Mutating a minibinder against the UPF0738 protein A9C19_14815

The binder covers a surface of A9C19_14815, a UPF0738 protein from Bacillaceae, where strands bearing aliphatic and aromatic side chains meet helices bearing tyrosines and a glutamate. Nearby loops add polar and charged groups.

Target sequence, possibly one domain of the protein: MNKRIELTKKTMTERTLVVEATTSLEGQRLRAKGQMLVDSDALAFIYILDNGEEFVYASLPDTLWPDLKIAREQQYSIYLDINEEMIELVDLIDELNYLLENIKDNANYGEEMEGRVVEVFSLA

Starting binder, 63 residues: MTKKQRKDILEFLRENPDDALDDPEEWKKMMALRFGISDEKEAEEVFEEILEEIKKEVKEENQ

Folding the sequences together gives this model.
């Protein structure tokens, strides 16, 4: 099983959202892969990171979605602050836009996931 | 699985086939998560068809 870390908001400015992990990945160098998945059971989006040996799943739980909504609407840059590094989560907003479109019209993600997504991101 | 989902999965695979060919089982899990496929066993045959299609494309490009 790939490693999983949970992300939370650290700071938000006019143009930047910084998230941080509650778990340390000592000695690992992480690269952003620019791909996202959906974890419907956890009500989370997953951003894919790579530590050179395996994928690391960075969870963006629904408690973070209000901040993601702002970042999406205002086209913020989004960074992960982990291991004393700032890693840009490239393509996150583009991937999020694609997933939101898929979830809105797709019952396969589950009623709770679809409902929370529509509610938080104000999708019609 | 819809025709649109199948097409989108194939297009993502074409952009970086090495990830899927190196670890097909992980790739299947990622696609199930990305596209909201709740029963991976029911989708297994479609996933294998898509992987086989890419294997053929890679062979043809190497010839």
């Amino acid at each position: 099983m790939n490693k999983r870390i949970e992300l939370t908001k650290k700071t938000m400015t006019e143009r930047t959202l910084v998230v941080e992990a509650t778990t340390s990945l000592e000695g690992q160098r992480l690269r952003a892969k620019g791909q996202m998945l959906v974890d419907s059971d956890a009500l989370a989006f997953i951003y894919i990171l790579d530590n050179g040996e395996e994928f690391v799943y960075a969870s963006l739980p629904d408690t973070l979605w209000p901040d993601l909504k702002i970042a999406r609407e205002q086209q913020y840059s989004i960074y992960l602050d982990i291991n004393e590094e700032m890693i840009e989560l490239v393509d996150l907003i583009d991937e999020l836009n694609y997933l939101l479109e898929n979830i809105k019209d797709n019952a396969n993600y589950g009623e709770e996931m679809e409902g929370r997504v529509v509610e938080v991101f104000s999708l019609a | 699985m819809t025709k649109k989902q199948r097409k989108d999965i194939l297009e993502f695979l074409r952009e970086n086939p090495d990830d899927a060919l190196d670890d097909p089982e992980e790739w299947k899990k990622m696609m199930a998560l990305r596209f909201g496929i709740s029963d991976e066993k029911e989708a297994e045959e479609v996933f294998e068809e898509i992987l086989e299609e890419i294997k053929k494309e890679v062979k043809e490009e190497n010839q």

All structures and binding effects here come from computation, not measurement. At the start, the binder's third helix supplies most contacts, reaching target Leu37, Phe55 and Tyr57 on the strands and target Glu95, Tyr98 and Tyr109 on the helices. Each design mutates the best binder so far, called the template, and is compared with it.

Design 1. What does p.Arg34Ile do in the third helix? Result: It is expected to hurt greatly. Binder Arg34 forms a salt bridge with target Glu95, lies against target Tyr98 and hydrogen-bonds to the backbone of target Met36. Short, uncharged isoleucine cannot supply those polar links, which may be why no reliable binding mode emerges.

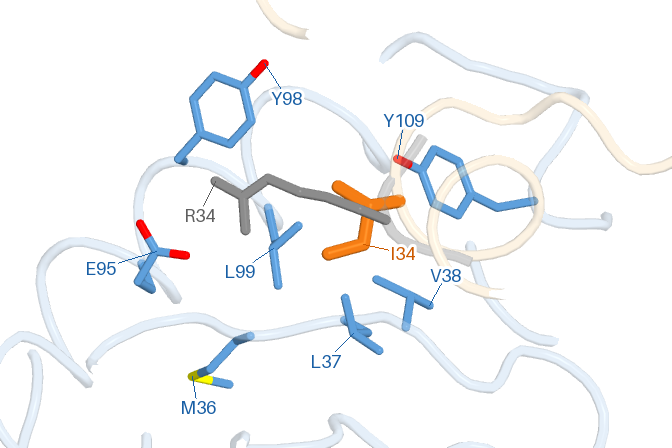
p.Arg34Ile overlaid on the template's pose near target Met36, Glu95 and Tyr98, with the old side chain gray, the new one orange and target residues blue. Each close-up shows one of several predicted models, with close polar atoms joined by dashes; the text counts only contacts that most of the models share.

Design 2. How does the neighboring p.Phe35Leu fare? Result: The predicted effect is about neutral, and the template stays. Binder Phe35 rests on target Tyr98, whereas leucine only grazes target Asn108 and Tyr109. Binder Asp19 loses its salt bridge to target Lys33, but new packing of binder Asp8 and Trp27 against target Tyr98 and Phe55, respectively, may compensate.

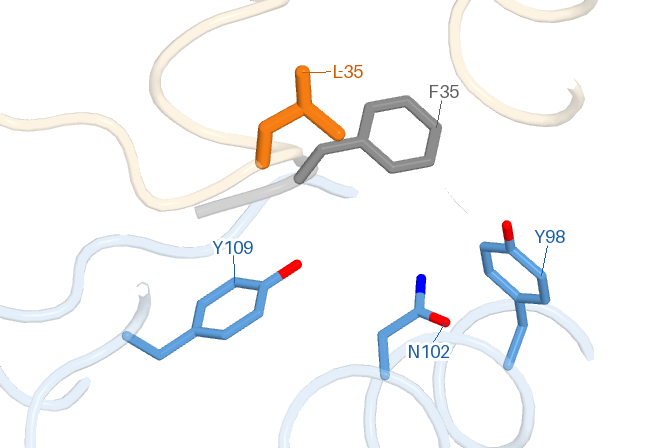
p.Phe35Leu beside target Tyr98, Asn102 and Tyr109.

Design 3. What happens with a ring in the third helix, p.Arg34Tyr? Result: The design underperforms badly in silico and cannot be placed with confidence. Tyrosine can pack and hydrogen-bond but, like isoleucine, cannot form a salt bridge with target Glu95. Arginine's charge and flexible reach probably both matter.

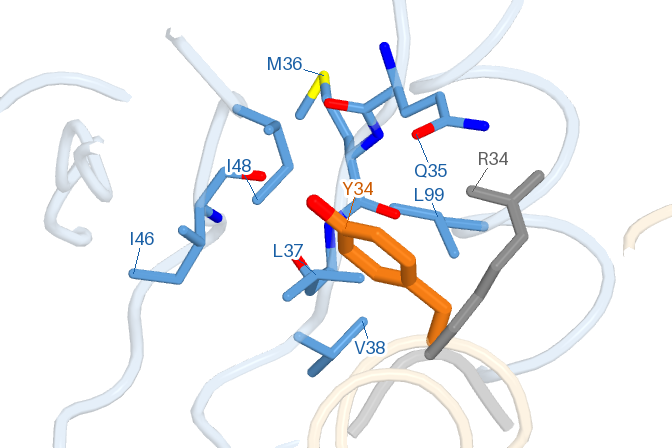
p.Arg34Tyr overlaid on the template's pose near target Met36, Leu37 and Leu99.

Design 4. What follows from p.Glu26Ala, earlier in that helix? Result: The predicted effect is strongly negative. Binder Glu26 hydrogen-bonds to target Asn2 and Tyr57, which alanine's methyl group cannot do. The binder's placement becomes uncertain, suggesting that the glutamate helps anchor it.

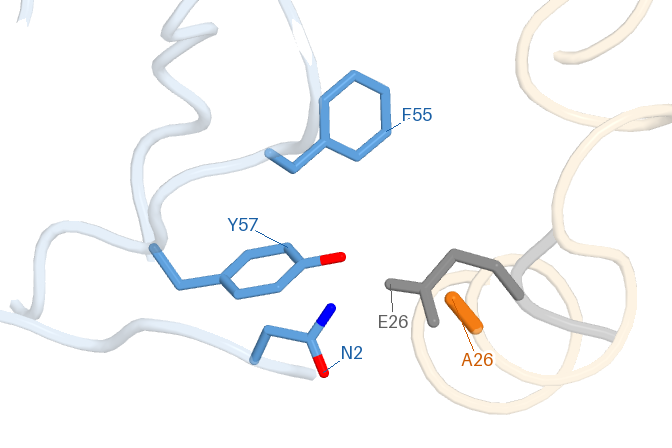
p.Glu26Ala with target Asn2, Phe55 and Tyr57.

Design 5. What about p.Phe35Met/p.Gly36Trp, where the third helix becomes a loop? Result: The pair is expected to hurt severely. In the template, Phe35 leans on target Tyr98 and Gly36 skims target Asn108 and Tyr109; the variant has no dependable pose. Tryptophan may crowd this corner, but the two effects cannot be separated.

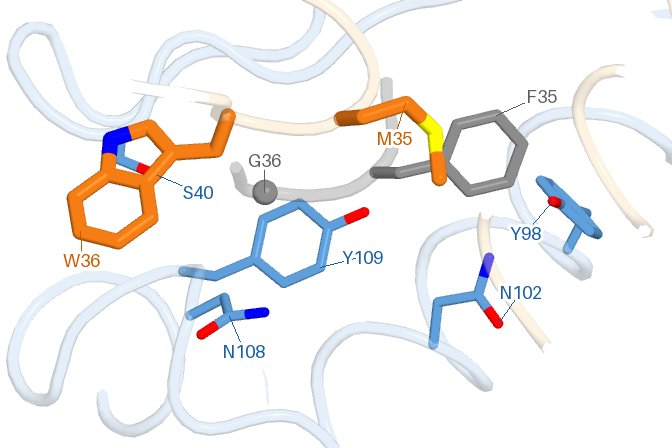
p.Phe35Met/p.Gly36Trp near target Tyr98, Asn108 and Tyr109.

Design 6. What does p.Glu15Lys, a charge reversal in the first helix, do? Result: It far outperforms the template in silico and replaces it. Binder Glu15 has no lasting contact, while lysine lies against target Gln35. Binder Asn16 and the backbone of binder Phe12 also gain hydrogen bonds to that glutamine. Lysine's long chain plausibly helps settle this region against the target loop.

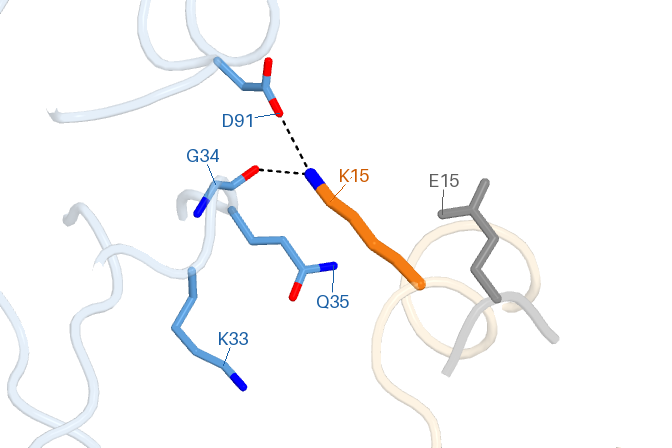
p.Glu15Lys with target Lys33, Gly34, Gln35 and Asp91.

Design 7. How does p.Met30His in the third helix compare? Result: It underperforms by a wide margin in silico. Histidine keeps methionine's packing against target Leu37, Phe55 and Tyr57, reaches target Ile48 and hydrogen-bonds to target Tyr57. However, the newly gained links from binder Phe12, Lys15 and Asn16 to target Gln35 disappear. The cost may lie there rather than in histidine's local fit.

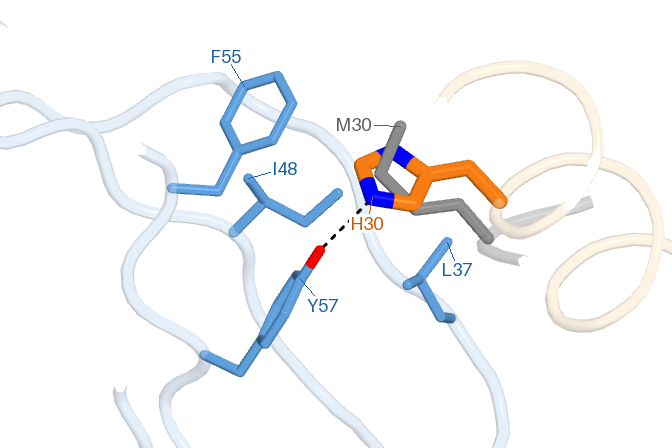
p.Met30His among target Leu37, Ile48, Phe55 and Tyr57.

Design 8. What comes of p.Phe12Val/p.Glu26Ile, in the first and third helices? Result: The predicted effect is sharply negative, with no trustworthy pose. Binder Phe12 covers target Gln35 and Leu37, and binder Glu26 bonds to target Asn2 and Tyr57. Valine offers less surface and isoleucine no polar group, so either or both could be responsible.

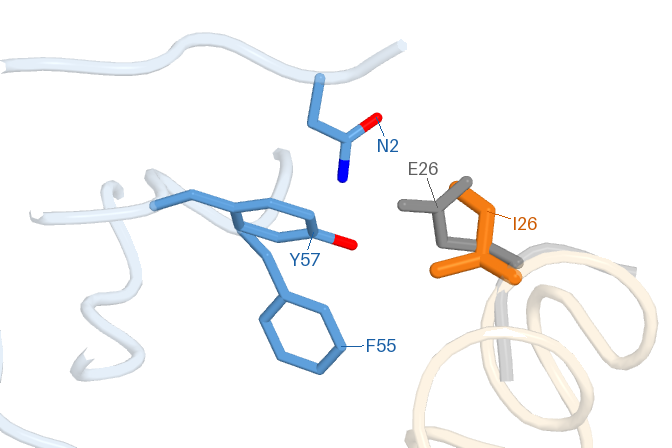
p.Glu26Ile near target Asn2, Phe55 and Tyr57.

Design 9. What is the effect of p.Lys59Glu in the fourth helix? Result: It is expected to help and joins the template. Neither side chain steadily touches the target, and some contacts elsewhere lapse, including the salt bridge from binder Asp19 to target Lys33. The contacts do not explain this gain.

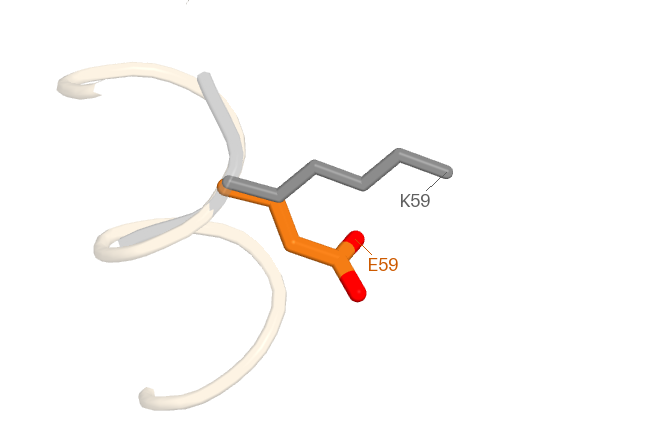
p.Lys59Glu, with the old binder overlaid on the new pose and no target residue close enough to draw.

Design 10. How does p.Glu26Leu in the third helix do? Result: It underperforms heavily in silico. Glutamate's hydrogen bonds to target Asn2 and Tyr57 give way to a faint contact with target Arg4. The binder shifts toward target Val38, and its Trp27 and Met30 leave target Phe55. As with alanine, a nonpolar side chain seems unable to hold the helix in register.

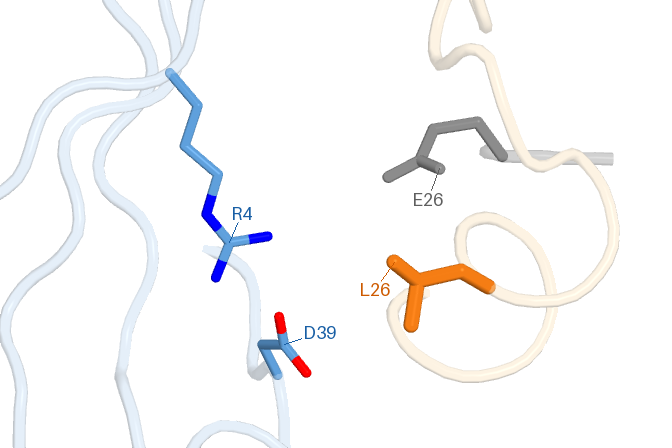
p.Glu26Leu near target Arg4 and Asp39, with the old binder overlaid on the new pose.

Design 11. What does p.Leu33Tyr change in the same helix? Result: It is expected to hurt considerably. Binder Leu33 nestles against target Leu37, while tyrosine merely brushes target Leu37, Val38 and Tyr109. Binder Trp27 also leaves target Phe55. Although some polar contacts return elsewhere, the larger ring seems a poor match for this aliphatic spot.

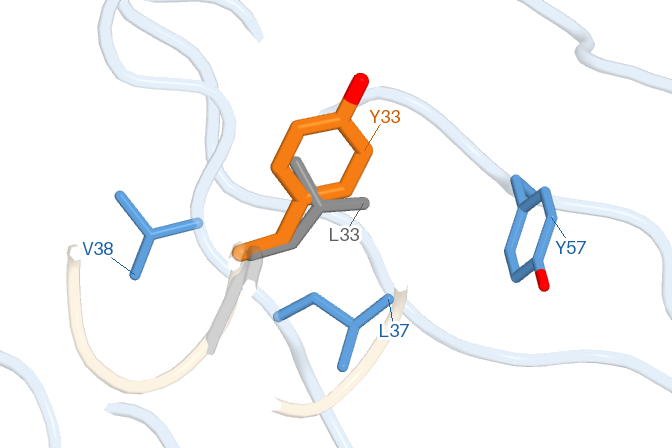
p.Leu33Tyr beside target Leu37, Val38 and Tyr57.

Design 12. What happens when p.Asp8Glu lengthens a side chain in the first helix? Result: The predicted effect is large and negative. Both acids hydrogen-bond to target Tyr98 and pack against it, so the contacts leave the difference unexplained.

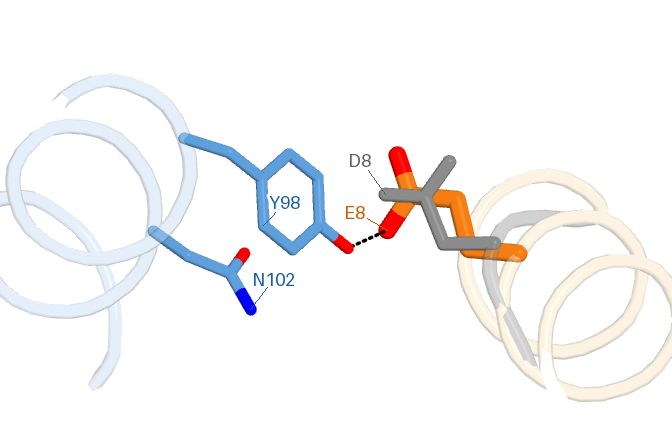
p.Asp8Glu with target Tyr98 and Asn102.

Design 13. How about p.Leu33Ala, back in the third helix? Result: In silico, it greatly underperforms the template. Binder position 33 trades target Leu37 for target Val38 as the pose shifts. New backbone hydrogen bonds reach target Asn108 and Tyr109, but binder Glu26 loses target Asn2 and binder Met30 loses target Phe55. Taken with the tyrosine variant, this suggests that leucine's size and shape matter.

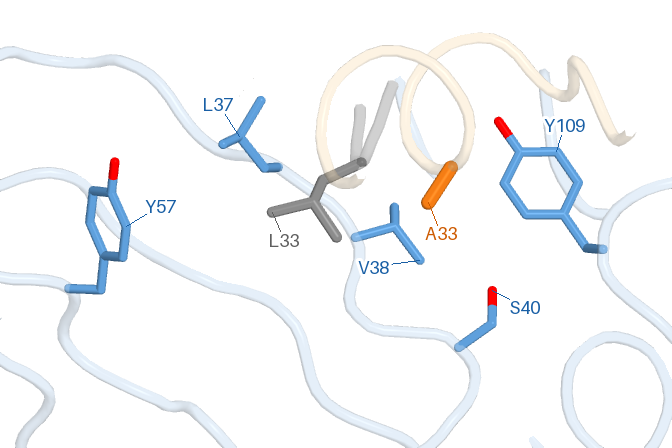
p.Leu33Ala near target Leu37, Val38 and Tyr109.

Design 14. What does p.Gly36Ala do in the loop after that helix? Result: The predicted effect is positive, and the mutation is kept. Glycine hardly reaches target Asn108 and Tyr109, whereas alanine sits against both, probably filling a small gap. Farther away, binder Lys15 gains packing with target Gly34 and a salt bridge to target Asp91.

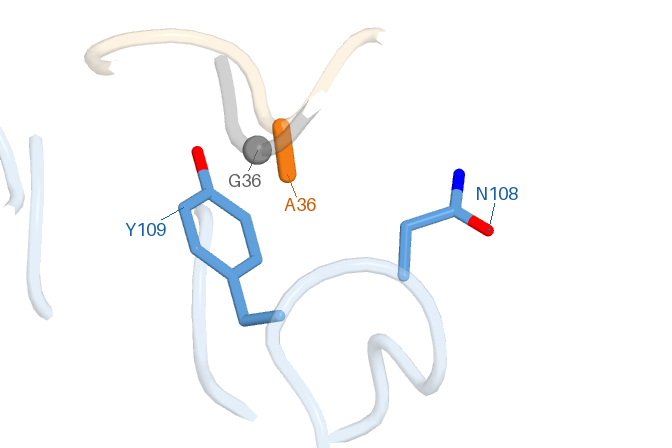
p.Gly36Ala beside target Asn108 and Tyr109.

Design 15. What does p.Ala36Tyr do at the same position? Result: It is expected to hurt, so alanine stays. Tyrosine retains contact with target Asn108 and Tyr109 and adds hydrogen bonds to the backbone of target Val38 and Ser40. Yet binder Arg34 loses its packing against target Leu37, hinting that the added bulk disturbs the neighboring interface.

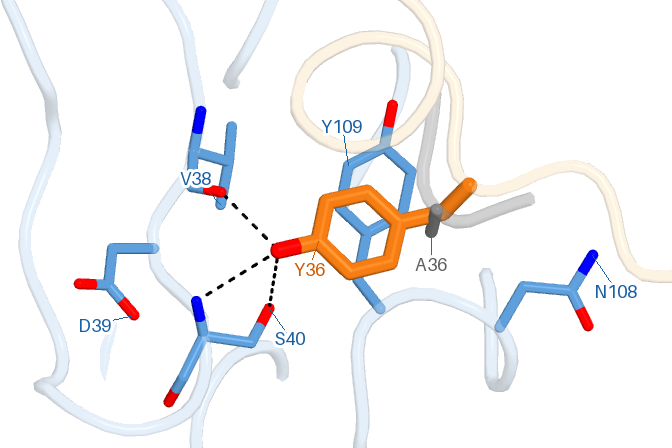
p.Ala36Tyr among target Val38, Ser40, Asn108 and Tyr109.

Design 16. How does p.Leu13Phe/p.Met30His, in the first and third helices, fare? Result: The pair outperforms the template in silico and is carried forward. Binder position 13 has no steady target contact before or after. Histidine preserves methionine's packing against target Leu37, Ile48, Phe55 and Tyr57 and adds a hydrogen bond to that tyrosine, while binder Trp27 settles against target Gln35 and Phe55. Unlike in design 7, the links to target Gln35 survive. Binder Phe13 may accommodate the histidine, but the template has also changed since then, so neither mutation earns sole credit.

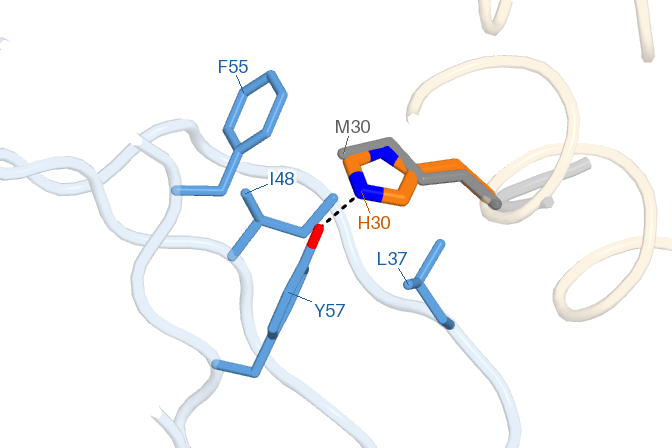
p.Met30His with target Leu37, Ile48, Phe55 and Tyr57.

Design 16 is the best overall and far outperforms the starting binder in silico. It carries p.Leu13Phe/p.Glu15Lys/p.Met30His/p.Gly36Ala/p.Lys59Glu, and its interface is predicted with confidence.

Final sequence: MTKKQRKDILEFFRKNPDDALDDPEEWKKHMALRFAISDEKEAEEVFEEILEEIKKEVEEENQ

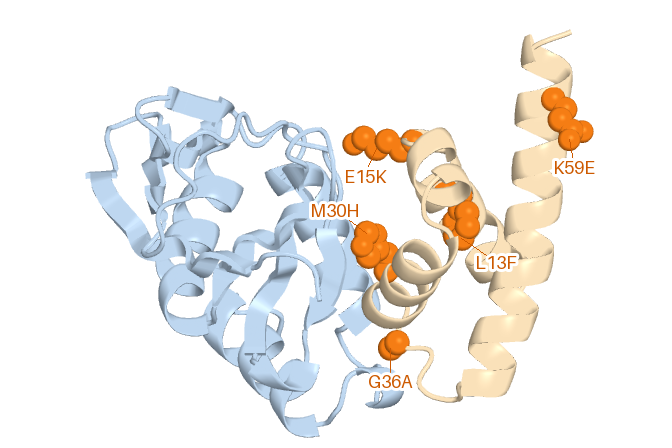
The final complex, with the target pale blue, the binder pale orange and side chains that differ from the start as orange spheres.

What does this target want from a binder? The predictions favor a third helix with two polar anchors: Arg34 facing target Glu95 and the backbone of target Met36, and Glu26 facing target Tyr57. Between them, binder position 33 suits a medium-sized leucine against target Leu37, and position 30 a side chain covering the hydrophobic strands, with histidine favored only in the final combination. Binder position 35 accepts phenylalanine or leucine, and position 36 does best with a small alanine against target Asn108 and Tyr109.

In the binder's first helix, the predictions favor the short Asp8 at target Tyr98 and the long, positive Lys15 near target Gln35 and Asp91. They argue against uncharged replacements for either anchor, a much larger or smaller residue at 33, and bulky rings at 36, even when these add contacts.